The target is a putative integron gene cassette protein from bacteria: MPKIVVTPVFPILESVISRFYGQGALSPTRKHDDIWLEIEQSYELPDLRKILLELQALQSLDDNDLLNLWSKNSAYDFQAPIDARNFFKFFTRWIHSAVHVA

The starting binder is a nanobody, numbered sequentially along its chain: QVQLQESGGGLVQAGGSLRLSCTASGRTSRLYFMGWFRQAPGKEREFVATVYLKFGDTDYADSVKGRFTISRDNAKNTVYLQMNSLKPEDTAVYYCAASEDFPVFRAEDWDYWGQGTQVTVSS

The two are predicted to dock like this:
Amino acid sequence: MPKIVVTPVFPILESVISRFYGQGALSPTRKHDDIWLEIEQSYELPDLRKILLELQALQSLDDNDLLNLWSKNSAYDFQAPIDARNFFKFFTRWIHSAVHVA
Amino acid sequence: QVQLQESGGGLVQAGGSLRLSCTASGRTSRLYFMGWFRQAPGKEREFVATVYLKFGDTDYADSVKGRFTISRDNAKNTVYLQMNSLKPEDTAVYYCAASEDFPVFRAEDWDYWGQGTQVTVSS
């Protein structure tokens, strides 16, 4: 039998990134939190919960894997893996806020 | 354009406390983060603390964690750095910084800088 490899899969999150971070998503007048608000408004609560679960599972990836996930699914790139970690940290914080009304 | 003005630096004995302030003026509505860096003589400018202005989440360099606290007053466009249990190695020029994007620990990721305020901790 081939070696069993357990690779985390993020199908919902990859679809979200591809949908909202295509060419022209960011501009001088449209920043990440504008996009995150649009994501929040584009999904019902059950789907936001699924996005949050995948974002929380991302914490197990190293920074290079986060950068690869981002680069494969968006029209944008980061200079270094830590930038991807930082992006997902704040994106998770936003979605968490949207799911968990304080 | 955003301008940052620090205050509160000075001379203090080891074990003492100081509180730094930084007020932002100008086009502040697009600022996401404010924070503090410091630079000791002969060393590179290093990250100290940051606050996410929208949600209030904070982050700290390991060397200051538990001793320093960053806080904000959004109505005044001001952040504070409360520095407790000061040590001689905390001696540095402290710079306020602000960003319209996601900063990391790298100084070049920050868009605006204050002039700096000297903190000197005597043994």
């Amino acid at each position: 039998m081939p070696k069993i490899v357990v690779t985390p899969v993020f199908p919902i999150l990859e679809s979200v990134i591809s949908r909202f971070y295509g060419q022209g998503a960011l501009s001088p007048t449209r920043k990440h939190d504008d996009i995150w608000l649009e994501i929040e408004q584009s999904y019902e609560l059950p789907d936001l919960r699924k996005i949050l679960l995948e974002l929380q599972a991302l914490q197990s990836l190293d920074d290079n894997d986060l950068l690869n996930l981002w680069s494969k699914n968006s029209a944008y790139d980061f200079q270094a893996p830590i930038d991807a970690r930082n992006f997902f940290k704040f994106f998770t914080r936003w979605i968490h806020s949207a799911v968990h009304v304080a | 354009q955003v301008q940052l003005q620090e205050s509160g630096g000075g001379l203090v004995q080891a074990g003492g406390s100081l509180r730094l302030s930084c007020t932002a003026s100008g086009r502040t509505s697009r600022l996401y983060f404010m924070g503090w860096f410091r630079q000791a003589p002969g060393k590179e400018r290093e990250f100290v603390a940051t606050v996410y202005l929208k949600f209030g989440d904070t982050d700290y360099a390991d060397s200051v964690k538990g001793r320093f606290t960053i806080s904000r007053d959004n109505a005044k466009n001001t952040v504070y750095l409360q520095m407790n249990s000061l040590k001689p190695e905390d001696t540095a020029v402290y710079y306020c910084a602000a960003s319209e994007d996601f900063p990391v620990f790298r100084a070049e990721d920050w868009d605006y800088w204050g002039q700096g305020t000297q903190v000197t901790v005597s043994s």

All structures and outcomes here are computed predictions, untested by experiment.

The first mutant puts glycine in place of Asp57, in the binder's CDR2 loop, and predicted affinity is far lower. The aspartate lies against the target's Arg93 and forms a salt bridge with it. Glycine offers neither charge nor side chain, which may be why the binder can no longer be placed reliably. We keep the starting design.

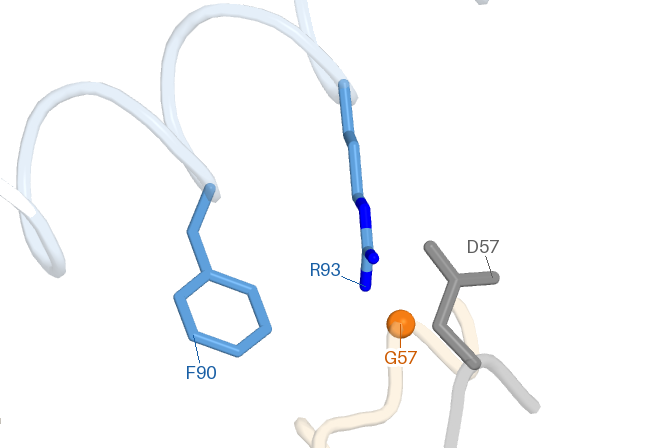
Glycine in place of Asp57 near target Phe90 and Arg93, with the old residue gray, the new orange and the target's blue. These views use one predicted model apiece and draw its polar contacts as dashes; the text counts only contacts that most of the models share.

Next come tryptophan in place of Tyr52 in CDR2, and isoleucine in place of both Phe102 and Pro103 in CDR3. Together they are predicted to boost binding. The binder shifts, and Trp52 reaches target Arg93 as well as Phe90. Position 102 keeps target His32 and Trp36 but trades Phe90 for Asp33 and Trp94. Position 103 exchanges a backbone hydrogen bond to target Asn86 for contact with His32, Trp36, Phe87 and Phe90, while the binder's Phe105 settles against target Phe78, Asp83 and Asn86. Fuller coverage of this aromatic surface probably helps, though no single change can take the credit. This becomes the best design so far.

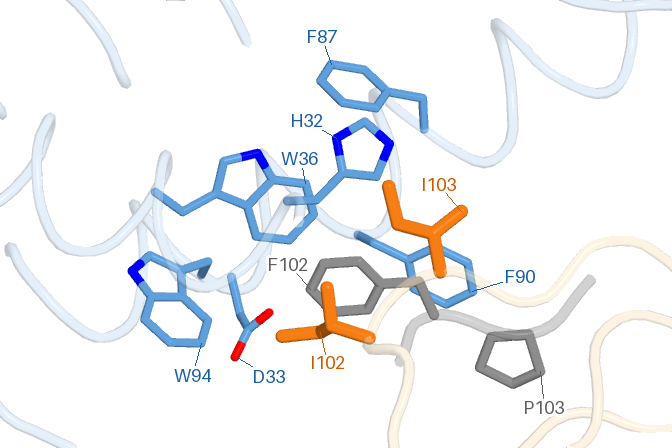
Isoleucines in place of Phe102 and Pro103 near target His32, Trp36 and Phe90, with the old binder laid onto the new pose.

On that background, glutamate in place of Asp101 is predicted to be tolerated, with little effect. This CDR3 aspartate has no steady partner, and the longer glutamate only grazes target Lys31. The change is not kept.

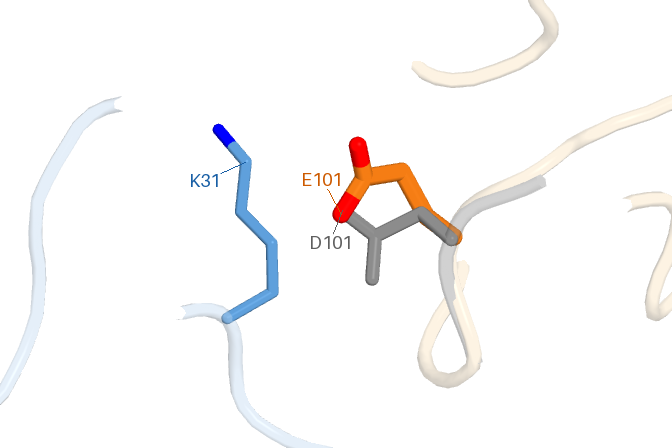
Glutamate in place of Asp101, beside target Lys31.

Now take lysine in place of Tyr32, valine in place of Phe55 and asparagine in place of Val104, one in each binding loop. This mutant is expected to be a much weaker binder, and its position is uncertain. Before the changes, Tyr32 hydrogen-bonds to target Asp33, Phe55 rests on target Arg93, Trp94 and Ser97, and Val104 just brushes target Phe90. We cannot separate their effects.

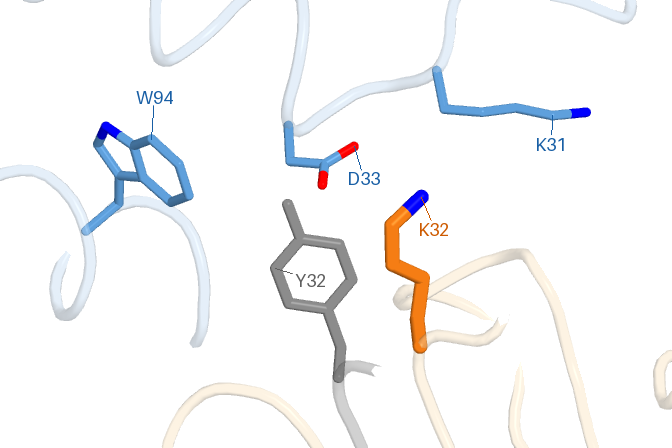
Lysine in place of Tyr32, near target Lys31, Asp33 and Trp94.

Isoleucine in place of Arg106, in CDR3, is predicted to diminish binding. Arginine touches target Gln79 and pairs with Asp83, whereas the uncharged isoleucine finds no lasting partner. The binder's Ile102, Ile103 and Phe105 also lose some packing, suggesting that the salt bridge steadies the loop.

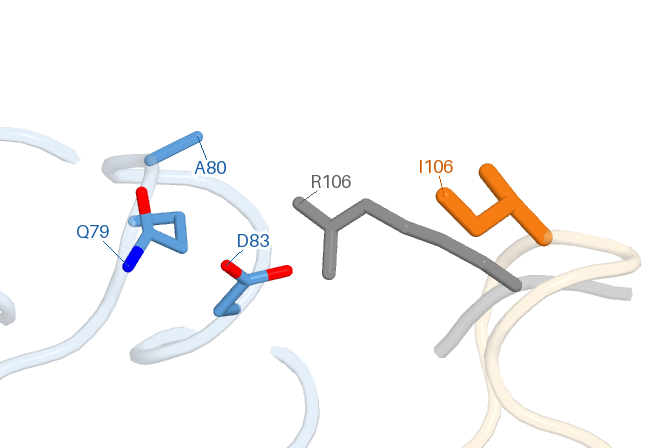
Isoleucine in place of Arg106, near target Gln79 and Asp83.

With glutamate in place of Phe55, predicted affinity is far lower. No dependable arrangement of the complex emerges. The CDR2 ring normally covers target Arg93, Trp94 and Ser97, and a possible charge pair with that arginine seems a poor substitute for broad nonpolar contact.

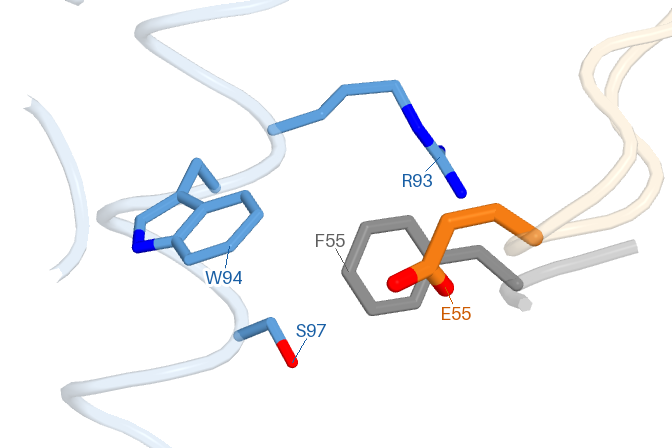
Glutamate in place of Phe55, near target Arg93, Trp94 and Ser97.

Leucine in place of Phe55, threonine in place of Ile102 and tyrosine in place of Ile103 give a mutant that badly underperforms in silico. Its docking is unresolved. Besides removing the ring beside target Trp94, it adds polarity and bulk where the isoleucines meet target His32 and Trp36, and any of these could contribute.

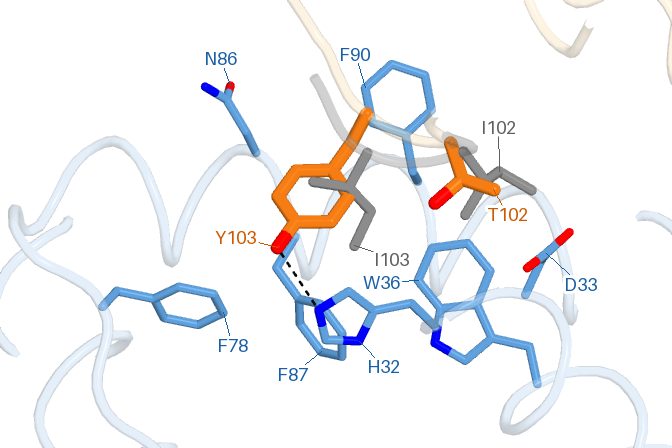
Threonine in place of Ile102 and tyrosine in place of Ile103, near target His32, Trp36 and Phe87.

Pairing valine in place of Ile103 with methionine in place of Arg106 is predicted to be damaging. Of isoleucine's target partners, the shorter valine retains only Phe87, and methionine loses arginine's hold on Gln79 and Asp83. Binder Asp59 also parts from target Lys89. Gains elsewhere, including a salt bridge from binder Arg30 to target Asp34, apparently fail to compensate.

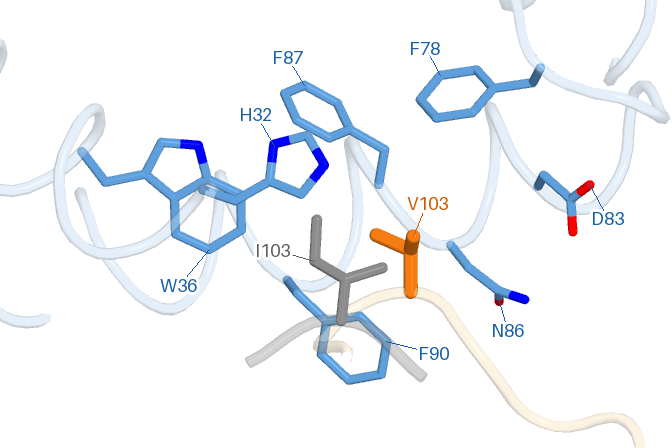
Valine in place of Ile103, near target Trp36, Phe87 and Phe90.

Isoleucine in place of Phe55 is predicted to diminish binding sharply. The binder's placement becomes unclear even though the side chain stays hydrophobic. That suggests the surface around target Arg93 and Trp94 needs the reach and flatness of a ring.

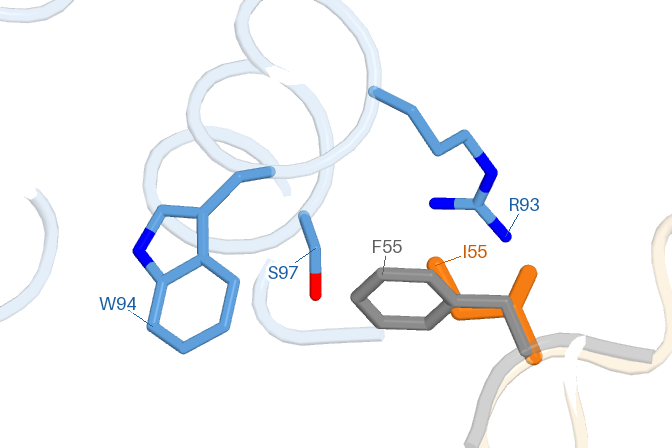
Isoleucine in place of Phe55, overlaid on the earlier pose by target Arg93 and Trp94.

With asparagine in place of Phe55 and aspartate in place of Ile102, we expect a far weaker binder. No convincing fit is found. Both original residues touch target Trp94, and Ile102 also meets target His32, Asp33 and Trp36. Burying polar groups here, including an acid beside Asp33, is plausibly costly.

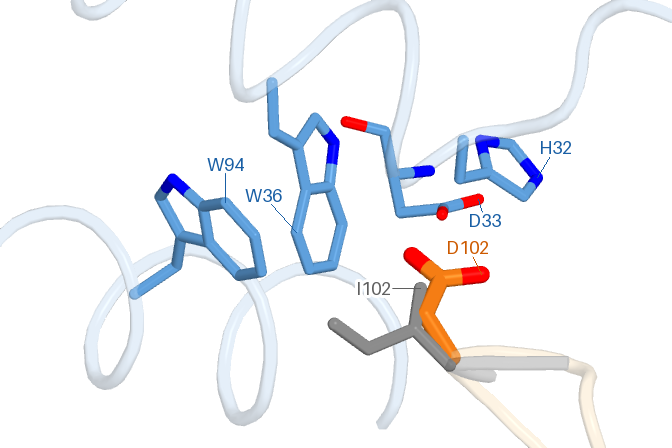
Aspartate in place of Ile102, overlaid on the earlier pose by target Asp33 and Trp36.

Proline in place of Phe55, with tryptophan in place of both Asp59 and Ile103, is predicted to be severely damaging. CDR2 gives up its phenyl ring and its salt bridge to target Lys89, while the bulkier residue at 103 may crowd target Trp36 and Phe87. The complex is too uncertain to say which matters most.

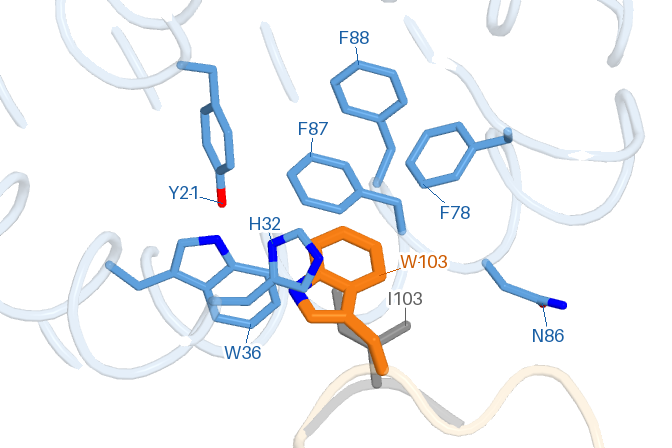
Tryptophan in place of Ile103, overlaid on the earlier pose by target Trp36 and Phe87.

Glycine in place of Tyr32, with tyrosine in place of Phe105, is predicted to be advantageous. CDR1 loses its hydrogen bond to target Asp33, but in CDR3, Tyr105 gains one to target Lys89. Its ring keeps target Asn86 and moves from Phe78 and Asp83 to Phe90, while binder Trp52 reaches target Trp94. The added hydroxyl may explain the gain, though it is not tested alone. Both changes enter the best design so far.

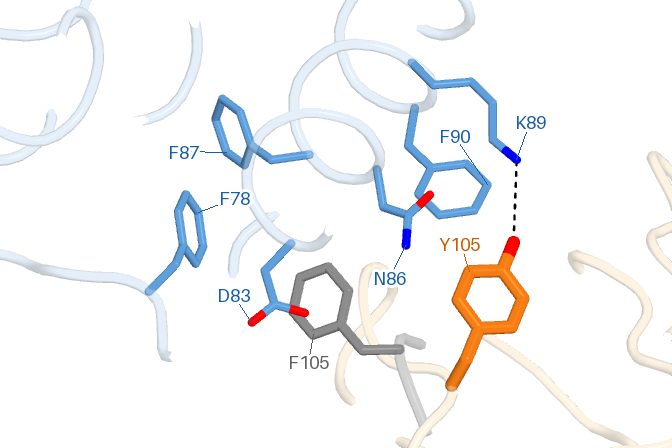
Tyrosine in place of Phe105, near target Asn86, Lys89 and Phe90.

With leucine in place of the new Gly32, predicted affinity is higher. Leucine restores contact with target Asp33, suggesting that packing is useful here even without a hydrogen bond. In CDR3, Ile102 picks up target Phe87 and Ile103 picks up target Asp83, although Tyr105 leaves target Phe90. We carry this mutant forward.

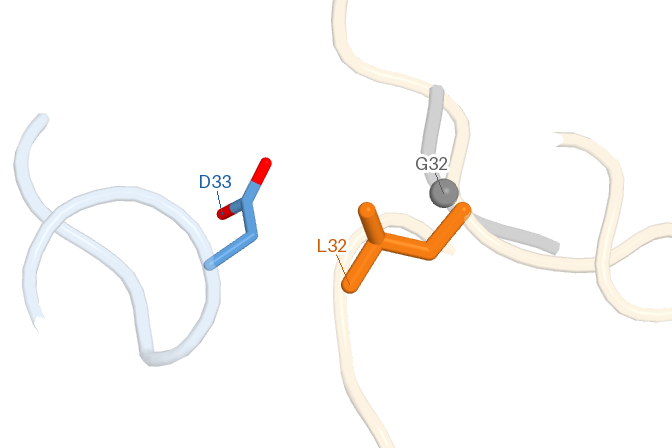
Leucine in place of Gly32, beside target Asp33.

Glutamate in place of Asp57 underperforms the best design so far in silico. Both acids touch target Arg93 and form the salt bridge, so the direct contacts don't explain it. Binder Trp52 does lose target Trp94, hinting that the extra length disturbs CDR2.

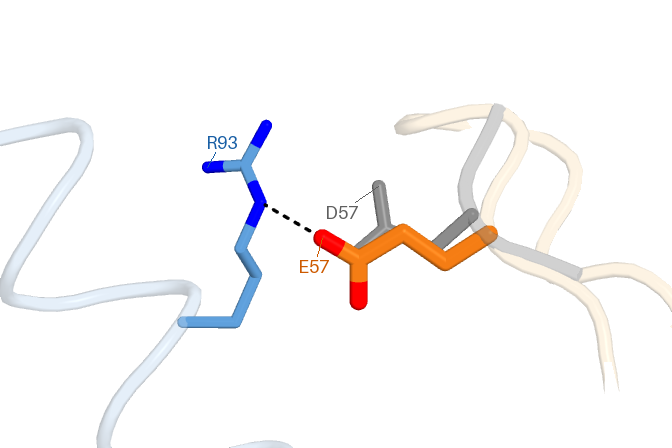
Glutamate in place of Asp57, beside target Arg93.

Consider tryptophan in place of Asp57, serine in place of Asp59 and lysine in place of Arg106. Predicted affinity is much lower, with no trustworthy binding geometry. The original residues form salt bridges with target Arg93, Lys89 and Asp83, respectively. Removing both acids while shortening the base probably undermines that charge pairing.

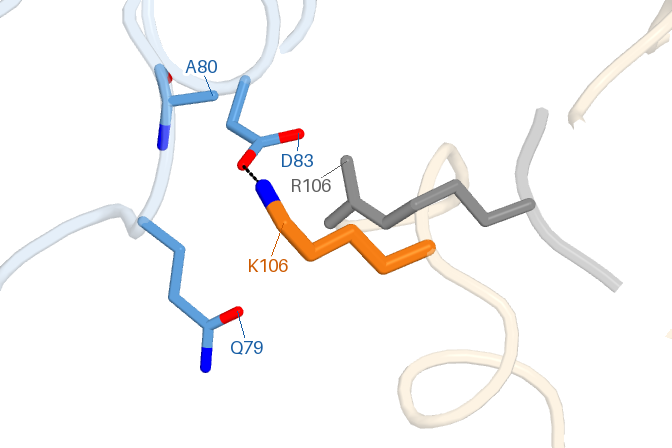
Lysine in place of Arg106, near target Gln79 and Asp83.

Proline in place of Ile102 is predicted to diminish binding greatly. It still meets target His32, Trp36 and Phe90, losing only Phe87. That hardly accounts for so large a drop, and proline's constraint on the CDR3 backbone may contribute.

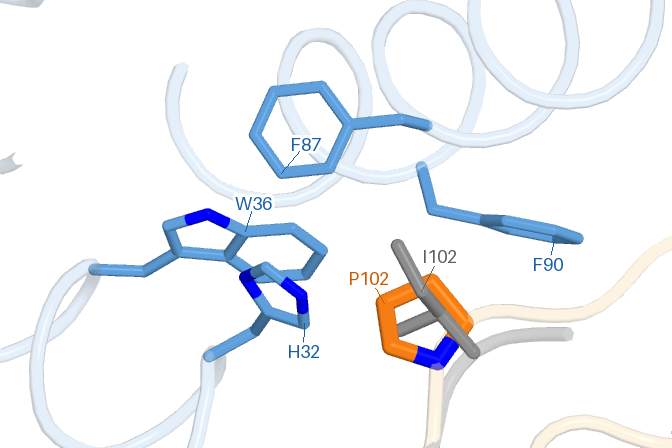
Proline in place of Ile102, among target His32, Trp36, Phe87 and Phe90.

A mutant with serine in place of Arg30, tyrosine in place of Phe55 and lysine in place of Arg106 is expected to be a far weaker binder. In CDR1, serine forfeits the salt bridge to target Asp34. Tyrosine keeps target Arg93 and Ser97 but misses Trp94, and lysine keeps target Asp83 but loses Gln79. Binder Trp52 also leaves target Trp36 and Trp94, so several losses may add up.

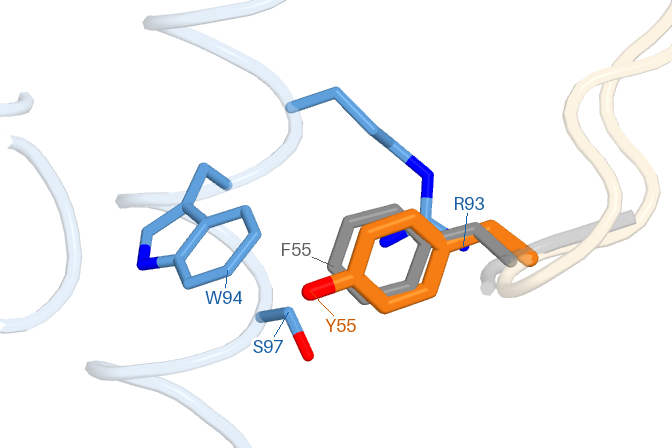
Tyrosine in place of Phe55, near target Arg93, Trp94 and Ser97.

Glutamine in place of Leu32, alanine in place of Phe55 and phenylalanine in place of Asp57 are together predicted to be very damaging. The binder has no well-defined position. It lacks the leucine that touches target Asp33, and both the original ring and the charge that engage target Arg93, so the cause may be shared.

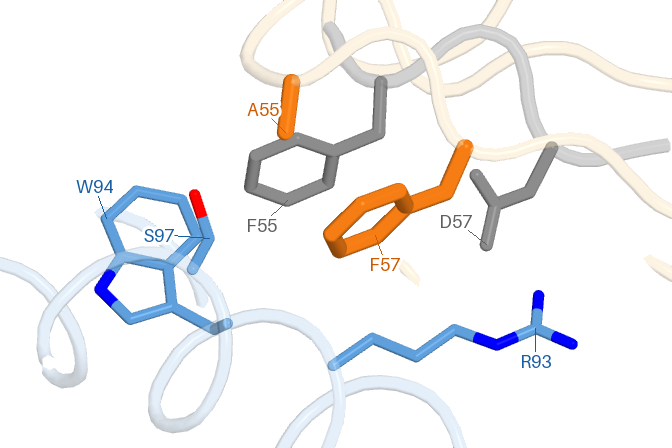
Alanine in place of Phe55 and phenylalanine in place of Asp57, near target Arg93 and Trp94.

The best design overall carries Leu32, Trp52, Ile102, Ile103 and Tyr105, and its predicted affinity is far higher than at the start: QVQLQESGGGLVQAGGSLRLSCTASGRTSRLLFMGWFRQAPGKEREFVATVWLKFGDTDYADSVKGRFTISRDNAKNTVYLQMNSLKPEDTAVYYCAASEDIIVYRAEDWDYWGQGTQVTVSS

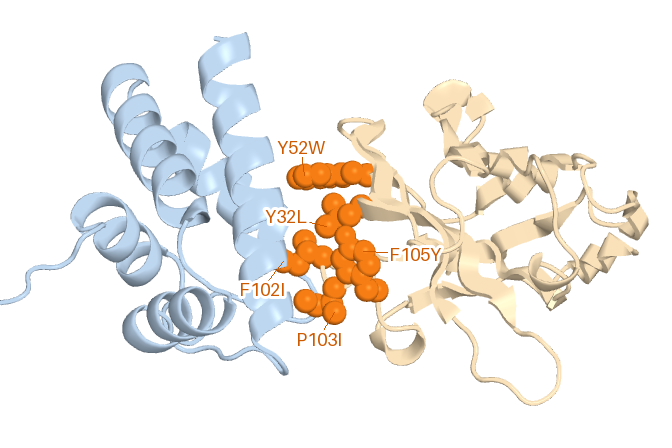
The final complex, with the target pale blue, the binder pale orange and the changed side chains as orange spheres.

So what does this target want? The predictions favor a hydrophobic center, with the binder's Phe33, Trp52, Phe55 and Ile102 covering target Trp36, Phe87, Phe90 and Trp94. Beside them, binder Ile103 meets target Phe78, and binder Leu32 rests against target Asp33. Around this center they favor matched polar partners: binder Arg30 and Arg106 for target Asp34 and Asp83, binder Asp57 and Asp59 for target Arg93 and Lys89, and binder Tyr105 hydrogen-bonding to that same lysine.

They argue against replacing the binder's Phe55, since every mutant lacking it fares far worse in silico, though only glutamate and isoleucine are tested alone. They also disfavor proline at 102, an uncharged residue at 106, and either removing or lengthening the aspartate side chain at 57. On this surface, the shape of a side chain appears to matter alongside its charge or hydrophobicity.